# Minibinder designs against a WGR domain-containing protein

The target was a WGR domain-containing protein from unclassified Candidatus Omnitrophota.

Target sequence: MEKRTFDDEKVPIIAPLKVLDHCTIGKRFGWWSAVTLVESWGRKQVCLYLWQKKGERWGRKQKFAIHNHEEWALISEAVEGFISQLSS

Starting binder: MSREELIRILRILFVLFFLLFHVAMEELERQAEETGDEKQAEEQADQLFNALLAQQNRIMSKIRRALGGKDDDDDDDDDDDDDDDDS

Modelled complex:
Amino acid sequence: MEKRTFDDEKVPIIAPLKVLDHCTIGKRFGWWSAVTLVESWGRKQVCLYLWQKKGERWGRKQKFAIHNHEEWALISEAVEGFISQLSS
Amino acid sequence: MSREELIRILRILFVLFFLLFHVAMEELERQAEETGDEKQAEEQADQLFNALLAQQNRIMSKIRRALGGKDDDDDDDDDDDDDDDDS
């Protein structure tokens, strides 16, 4: 099942990055995680972000960039292998 | 062997960290719905993040030790590295 967020929640990403789209995975307890499609310098990348609330603002705690399908294929194969063992 | 393979392993661990944090956050959400205590869940989420980070660091130390036999490396032992804009 694919989780999608509506655009009424803008992620706290600032210039020069341009957010083309995002999907919030979770936003509770002062933590916000999202998968984002961003553009910088004419190049697109998919970023996994994790923010923690700091008063009235969100501070970035983690960012992981995926630049192309080949990077993701290597990572996702390993992750899917591990995840398949969770549902036994 | 090791440099590209190590980078690949670290990238896999990062994605797993991200997903495990999300899975555990779903459990915290269930517990908070049962107890009604959102502030406790916020404290537990902070503890969860720090625990996952500590596990990640422990795994990285084991990998480094297996490659070098002991922790005699140079680059990492000084990680006052950098803050974000060290150069």

All structures and effects described here were predicted computationally, and none was measured.

## 1. p.Phe18Arg/p.Phe21Met/p.Glu38Tyr/p.Leu53Trp

In the binder's first helix, Phe18 lay against target Ile25, Ser33, Leu48 and Tyr49, and Phe21 against target Trp31 and Leu50. In the second, Glu38 paired with target Arg28, while Leu53 had no lasting partner. The design was computed to be strongly unfavorable. No reliable complex emerged, plausibly because a charge had entered a largely nonpolar site.

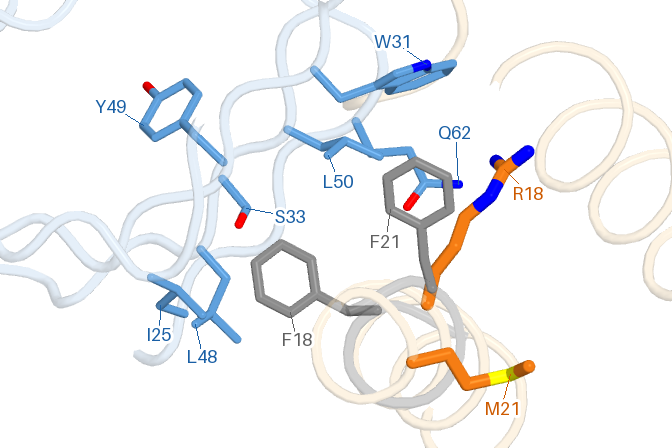
p.Phe18Arg/p.Phe21Met near target Ile25, Trp31, Leu48 and Leu50, with old side chains gray, new ones orange and target residues blue. Here and below, any dashes link polar atoms that lie close in one sampled model; the discussion ignores those that don't recur across predictions.

## 2. p.Met25Lys/p.Glu29Arg/p.Ala41Ile

All three original residues touched target Phe29; Met25 also met target Trp31, and Glu29 formed a salt bridge with target Arg28. These mutations were computed to be highly unfavorable, leaving the binder's placement uncertain. New positive charges near target Arg28 may have repelled it.

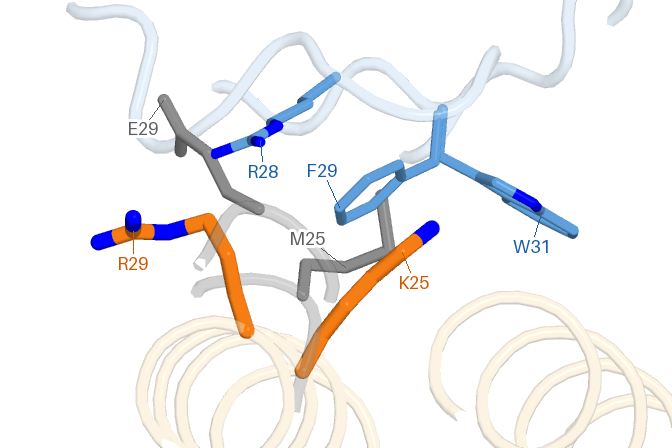
p.Met25Lys/p.Glu29Arg beside target Arg28, Phe29 and Trp31.

## 3. p.Leu16Val/p.Glu29Asp/p.Glu38Ile

Leu16 rested on target Val79 and Phe82, while both glutamates paired with target Arg28. The combination was computed to be unfavorable. Val16 reached only target Phe82, and Asp29 kept its salt bridge, but Ile38 could form none. Reduced packing and charge pairing probably contributed.

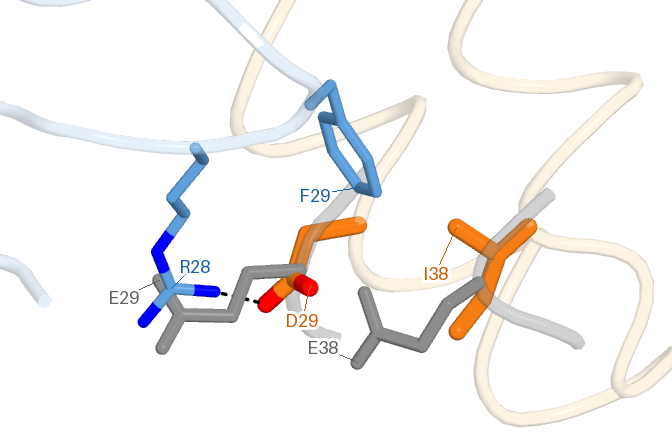
p.Glu29Asp/p.Glu38Ile with target Arg28 and Phe29.

## 4. p.Arg11Ile/p.Glu29Gln/p.Asp46Ser/p.Phe49Tyr

Arg11 bridged to target Glu71 and hydrogen-bonded to the target's Ala65 backbone, and Glu29 paired with target Arg28. Asp46 bonded to target Trp31 and Gln52, while Phe49 covered target Trp31, Leu50, Lys61 and Gln62. The net effect was computed to be unfavorable. Tyr49 gained a hydrogen bond to the target's Lys61 backbone, and Gln29 bonded to target Arg28. These apparently could not offset the lost salt bridges and the hydrogen bonds given up at positions 11 and 46.

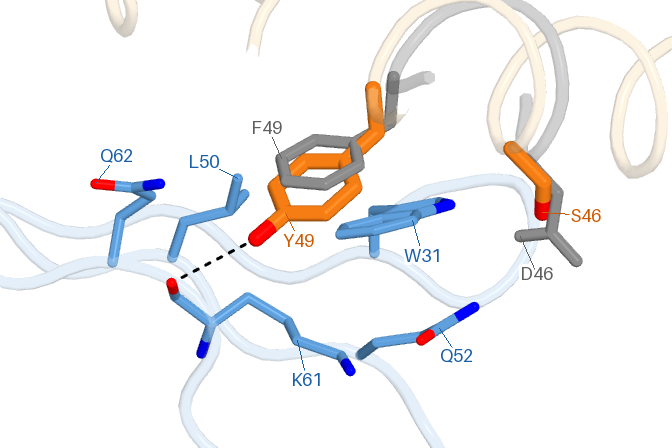
p.Phe49Tyr/p.Asp46Ser among target Trp31, Leu50, Gln52 and Lys61.

## 5. p.Leu19Val/p.His22Gln/p.Asp82Gln

Leu19 only grazed target Val79 and Ile83, His22 leaned on target Ile25, and Asp82, in the binder's acidic tail, had no regular contact. This design was computed to be favorable and became the baseline. As the binder repositioned, Val19 settled against target Ile83, and Gln22 added a hydrogen bond to target Ser33. Gln82 merely brushed target Arg57, so the helix mutations seemed the likelier contributors, with glutamine's flexible amide suiting a hydroxyl partner.

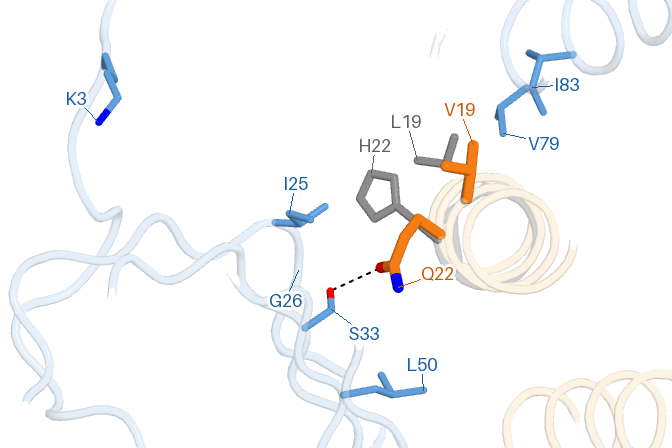
p.His22Gln/p.Leu19Val near target Ile25, Ser33, Val79 and Ile83.

## 6. p.Ile12Val/p.Glu33Ser/p.Asp80Phe/p.Asp81Ile

Ile12 sat against target Ile75 and Ala78. Glu33, Asp80 and Asp81 skimmed target Arg28, Arg60 and Arg57, respectively. The changes were computed to be roughly neutral, so the baseline stayed. Val12 kept the same partners, Phe80 reached target Phe64, and Ile81 met target Arg60 and Lys63. Those gains may have been offset elsewhere, as binder Phe18 left target Tyr49.

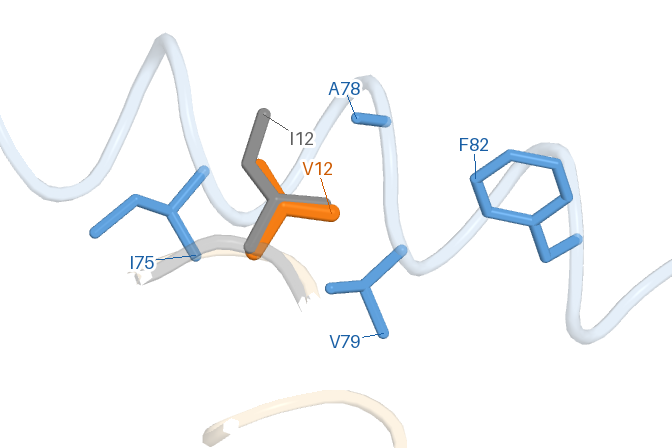
p.Ile12Val facing target Ile75 and Ala78.

## 7. p.Ala32Ser/p.Asp46Glu/p.Phe49Leu/p.Ser87Arg

Ala32 touched target Phe29, Asp46 bonded to target Trp31 and Gln52, and Phe49 spanned target Trp31, Leu50, Lys61 and Gln62. Terminal Ser87 hardly met target Trp41. Together the mutations were computed to be unfavorable. Glu46 lost the hydrogen bonds despite keeping the charge, and Leu49 no longer reached target Lys61 or Gln62, suggesting that side-chain length and shape mattered here.

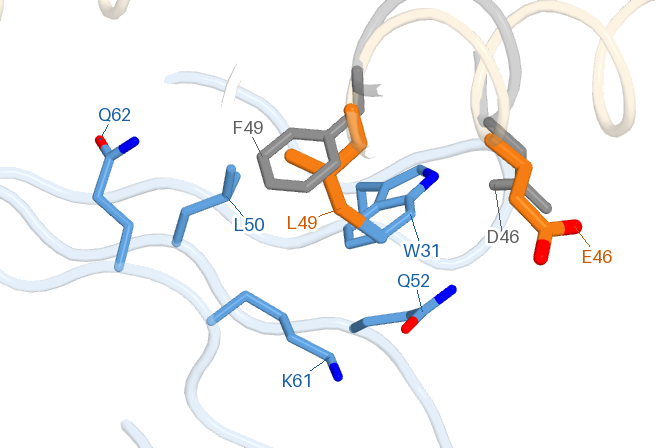
p.Phe49Leu/p.Asp46Glu near target Trp31, Gln52, Lys61 and Gln62.

## 8. p.Arg8Glu/p.Leu28Tyr/p.Ala41Pro/p.Asp81Glu

Arg8 lay on target Leu74, Leu28 and Ala41 flanked target Phe29, and Asp81 glanced off target Arg57. The outcome was computed to be unfavorable. The three helical positions kept their partners, but binder Arg11 lost its bond to target Ala65, and binder Phe18 and Phe21 lost some packing. Proline may have distorted the second helix, displacing the binder.

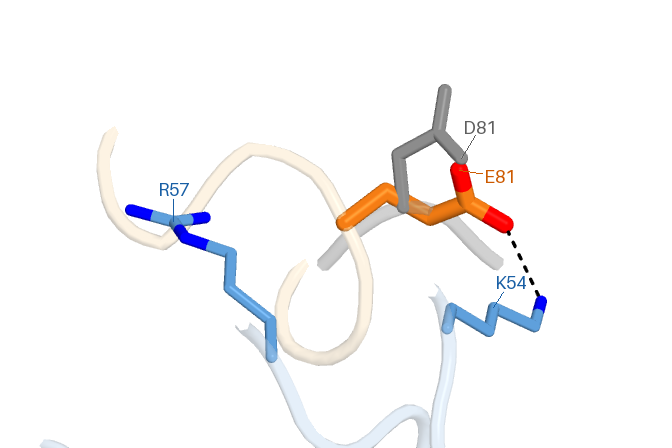
p.Asp81Glu with target Lys54 and Arg57.

## 9. p.Leu28Tyr/p.Glu38Lys/p.Ala41Ser/p.Gln56Asp

Leu28 and Ala41 bordered target Phe29, Glu38 paired with target Arg28, and Gln56 hydrogen-bonded to target Gln62. This set was computed to be markedly unfavorable and yielded no dependable structure of the complex. Charge reversal opposite target Arg28 was a plausible cause, though it was not tested alone.

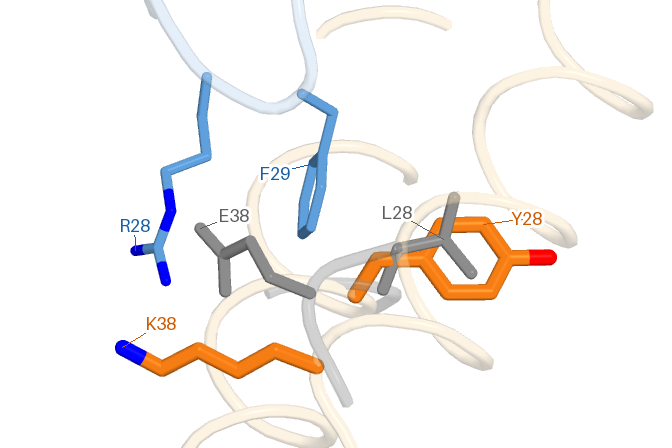
p.Leu28Tyr/p.Glu38Lys beside target Arg28 and Phe29.

## 10. p.Phe14Arg/p.Glu33Asp/p.Asn50His/p.Asp86Tyr

Phe14 lay along target Gln62, Lys63 and Phe64, and Glu33 was marginally near target Arg28. Asn50 had no persistent partner, while Asp86 paired with target Lys63. The design was computed to be favorable and replaced the baseline. Arg14 stayed against target Phe64 and hydrogen-bonded to the target's Lys63 backbone; its long stem and polar tip plausibly suited this strand. Asp33 formed a salt bridge with target Arg28 as binder Glu29 lost its own. His50 and Tyr86 found no steady partners, but binder Asp80 and Asp81 engaged target Pro16, Leu17 and Tyr49. No single mutation could be credited.

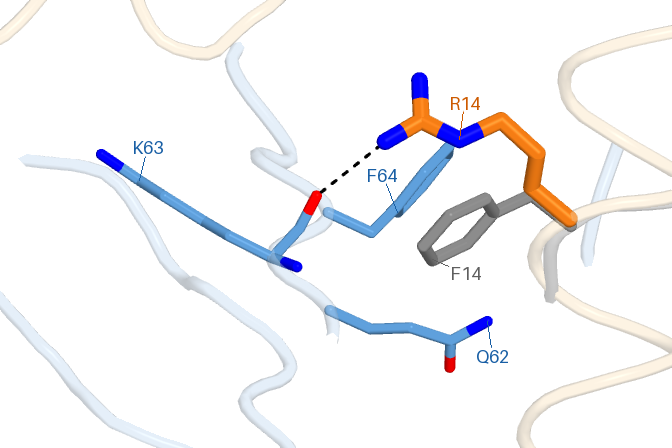
p.Phe14Arg along target Gln62, Lys63 and Phe64.

## 11. p.Arg11Tyr/p.Asp78Glu/p.Asp85Glu

Arg11 touched target Phe64 and made polar links to target Ala65 and Glu71, whereas both aspartates had only fleeting contacts. The mutations were computed to be unfavorable. Tyr11 fitted against target Phe64, Glu71 and Ile75 without those polar links, and the glutamates remained peripheral. Aromatic packing seemingly could not replace arginine's charge and hydrogen bonding.

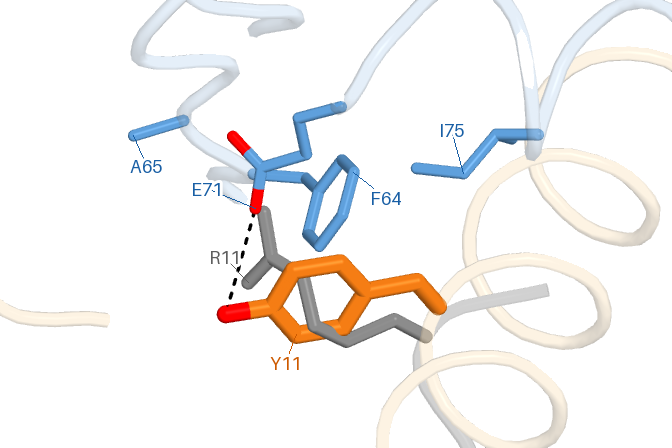
p.Arg11Tyr among target Phe64, Ala65, Glu71 and Ile75.

## 12. p.Ala41Val/p.Ala45Phe/p.Asp46Leu/p.Asp85Tyr

Ala41 touched target Phe29, Ala45 lightly met target Phe29 and Trp31, Asp46 bonded to target Gln52, and Asp85 skirted target Lys54 and Arg60. The result was computed to be severely unfavorable. Phe45 pressed against both target rings, but Leu46 lost the hydrogen bond and binder Met25 left target Phe29. The added bulk may have crowded this patch. Tyr85 made no lasting contact.

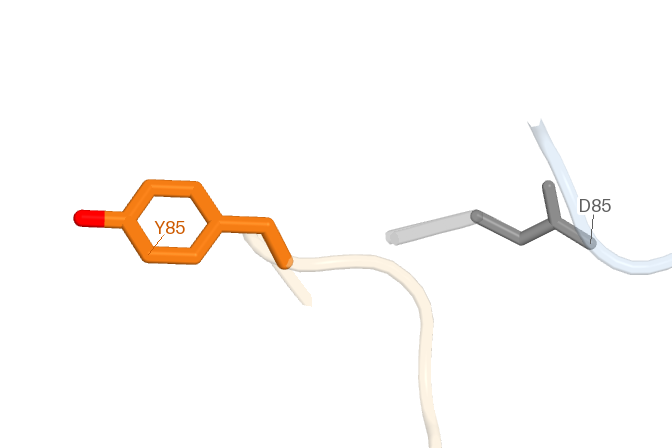
p.Asp85Tyr, with the old binder overlaid on the new pose and no target residue close enough to draw.

## 13. p.Arg11Met/p.Ile12Met/p.Gln82Ala/p.Asp83Pro

Arg11 linked to target Ala65 and Glu71, Ile12 contacted target Ile75 and Ala78, and the two tail residues made little or no contact. This variant was computed to be unfavorable. Met11 offered only packing, and Met12 lost target Ile75. Methionine has much of arginine's reach without its charge, which again implicated the missing polar links.

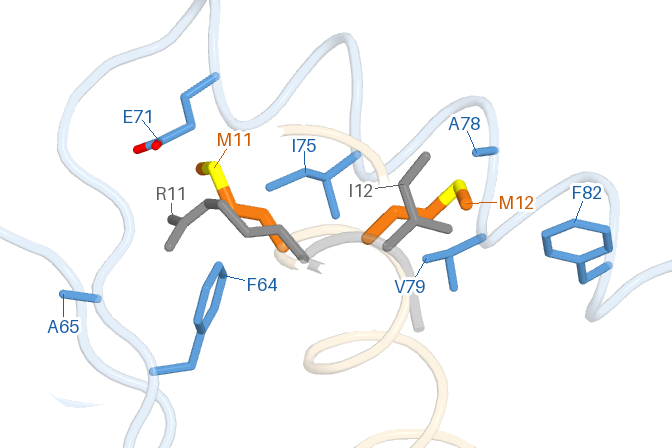
p.Arg11Met/p.Ile12Met near target Phe64, Glu71, Ile75 and Ala78.

## 14. p.Arg11Asn/p.Val19Ile/p.Leu28Val/p.Glu42Leu

Arg11 engaged target Phe64, Ala65 and Glu71, Val19 met target Val79 and Ile83, and Leu28 and Glu42 adjoined target Phe29. Their replacement was computed to be unfavorable. Positions 28 and 42 kept their partner, but Ile19 lost target Val79, and Asn11 touched only target Phe64 and Ile75. A short, neutral amide was evidently a poor substitute for arginine.

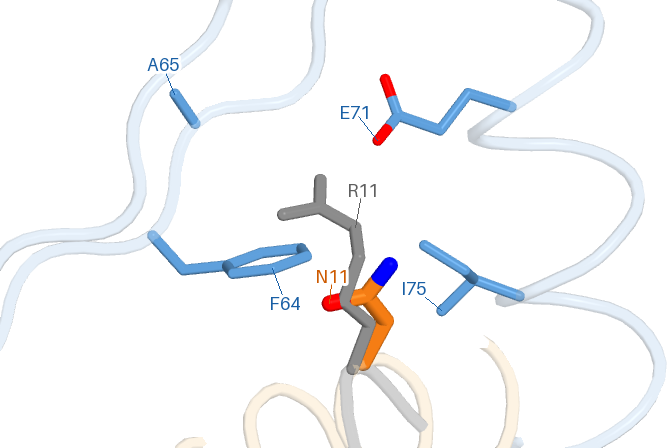
p.Arg11Asn with target Phe64, Ala65, Glu71 and Ile75.

## 15. p.Arg14Lys/p.Asp76Glu/p.Asp79Glu

Arg14 rested on target Phe64 and bonded to the target's Lys63 backbone, while the aspartates touched the target only faintly. The design was computed to be about level with the baseline, which was retained. Lys14 kept the packing without the hydrogen bond, and the tail let go of target Pro16, Leu17 and Tyr49. Neither that bond nor those tail contacts therefore appeared essential.

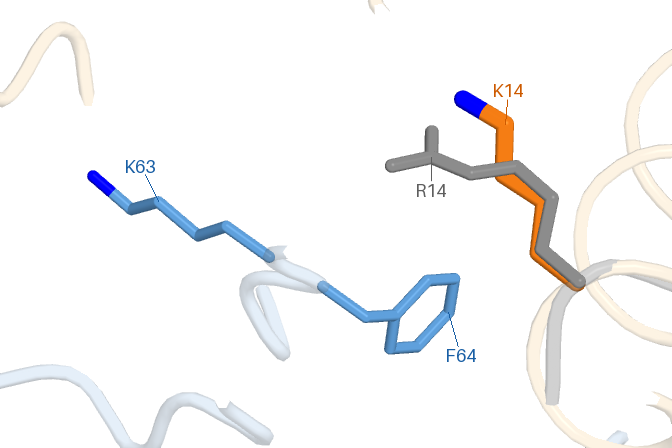
p.Arg14Lys beside target Lys63 and Phe64.

## 16. p.Arg14Phe/p.Phe18Leu/p.Glu42Trp/p.Asp78Ser

Arg14 met target Lys63 and Phe64, and Phe18 covered target Ile25, Ser33, Leu48 and Tyr49. Glu42 touched target Phe29, and Asp78 grazed target Trp41. The effect was computed to be strongly unfavorable. Leu18 retained only target Leu48, Trp42 lay on target Phe29 and Gly30, and binder Arg11 and Gln22 lost hydrogen bonds. Phe14 restored the starting residue and may have surrendered an earlier gain, but leucine probably also underfilled the broad site at position 18.

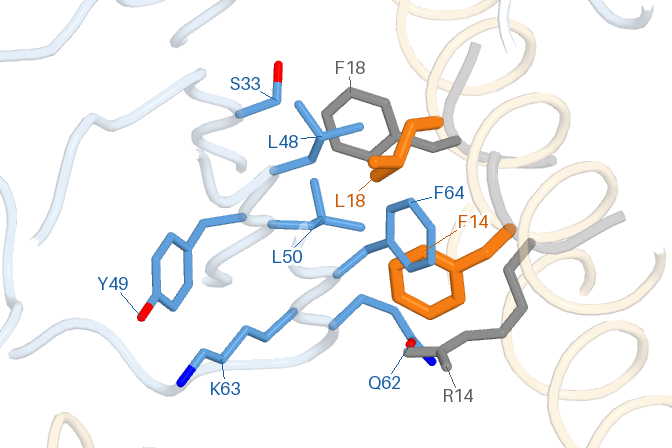
p.Phe18Leu/p.Arg14Phe near target Leu48, Tyr49, Gln62 and Phe64.

## 17. p.Arg8Leu/p.Glu42Ala/p.Asp77Ala/p.Asp81Glu

Arg8 had no stable partner in this baseline, Glu42 touched target Phe29, and Asp77 met target Lys63. Asp81 contacted target Leu17, Tyr49, Arg60 and Lys63. These mutations were computed to be favorable and were kept. Leu8 gained a nonpolar contact with target Ile75, and Ala42 still met target Phe29, while Ala77 disengaged and Glu81 held only target Arg60. The extended hydrophobic face and alanine's preference for helices were possible explanations.

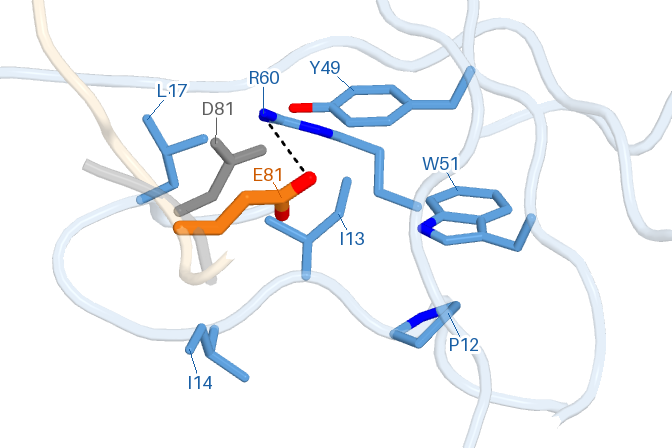
p.Asp81Glu near target Leu17, Tyr49 and Arg60.

## What the predictions favored

Design 17 was the best overall and carried the mutations of designs 5, 10 and 17. It was computed to be far more favorable than the start, with a confidently modelled interface.

Final binder: MSREELILILRILRVLFFVLFQVAMEELERQADETGDEKQAAEQADQLFHALLAQQNRIMSKIRRALGGKDDDDDDADDDEQDDDYS

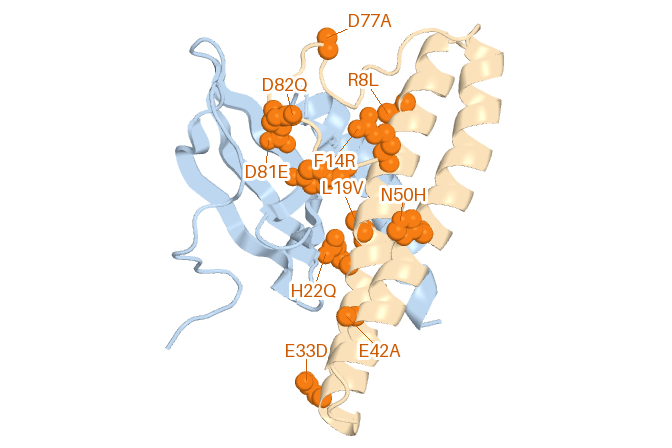
The final complex, with the target pale blue, the binder pale orange and side chains differing from the start as orange spheres.

Because mutations came in groups, the preferences at individual positions remained inferences. The predictions favored a continuous nonpolar face on the first helix, with binder Leu8, Ile12, Val15, Leu16, Val19 and Leu20 along the target helix bearing Ile75, Val79 and Ile83. Against the target's strands, they favored phenylalanine at binder positions 18, 21 and 49, covering target Ile25, Trp31, Leu48 and Leu50. Target Phe29 was best surrounded by binder Met25 and small residues at 32, 41 and 42.

The favored polar contacts were binder Arg11 with target Glu71 and the Ala65 backbone, Gln22 with target Ser33, and Asp46 with target Gln52. Binder position 14 accepted arginine or lysine, and acids at 33 and 38 complemented target Arg28. The acidic tail reached target Arg60 and Lys63, but its contacts varied too much to rely on.

The predictions argued against replacing binder Arg11, Phe18, Glu38 or Asp46, since every design that did so was computed to be unfavorable. They also discouraged positive charge near target Arg28, proline within the second helix, and extra bulk around target Phe29.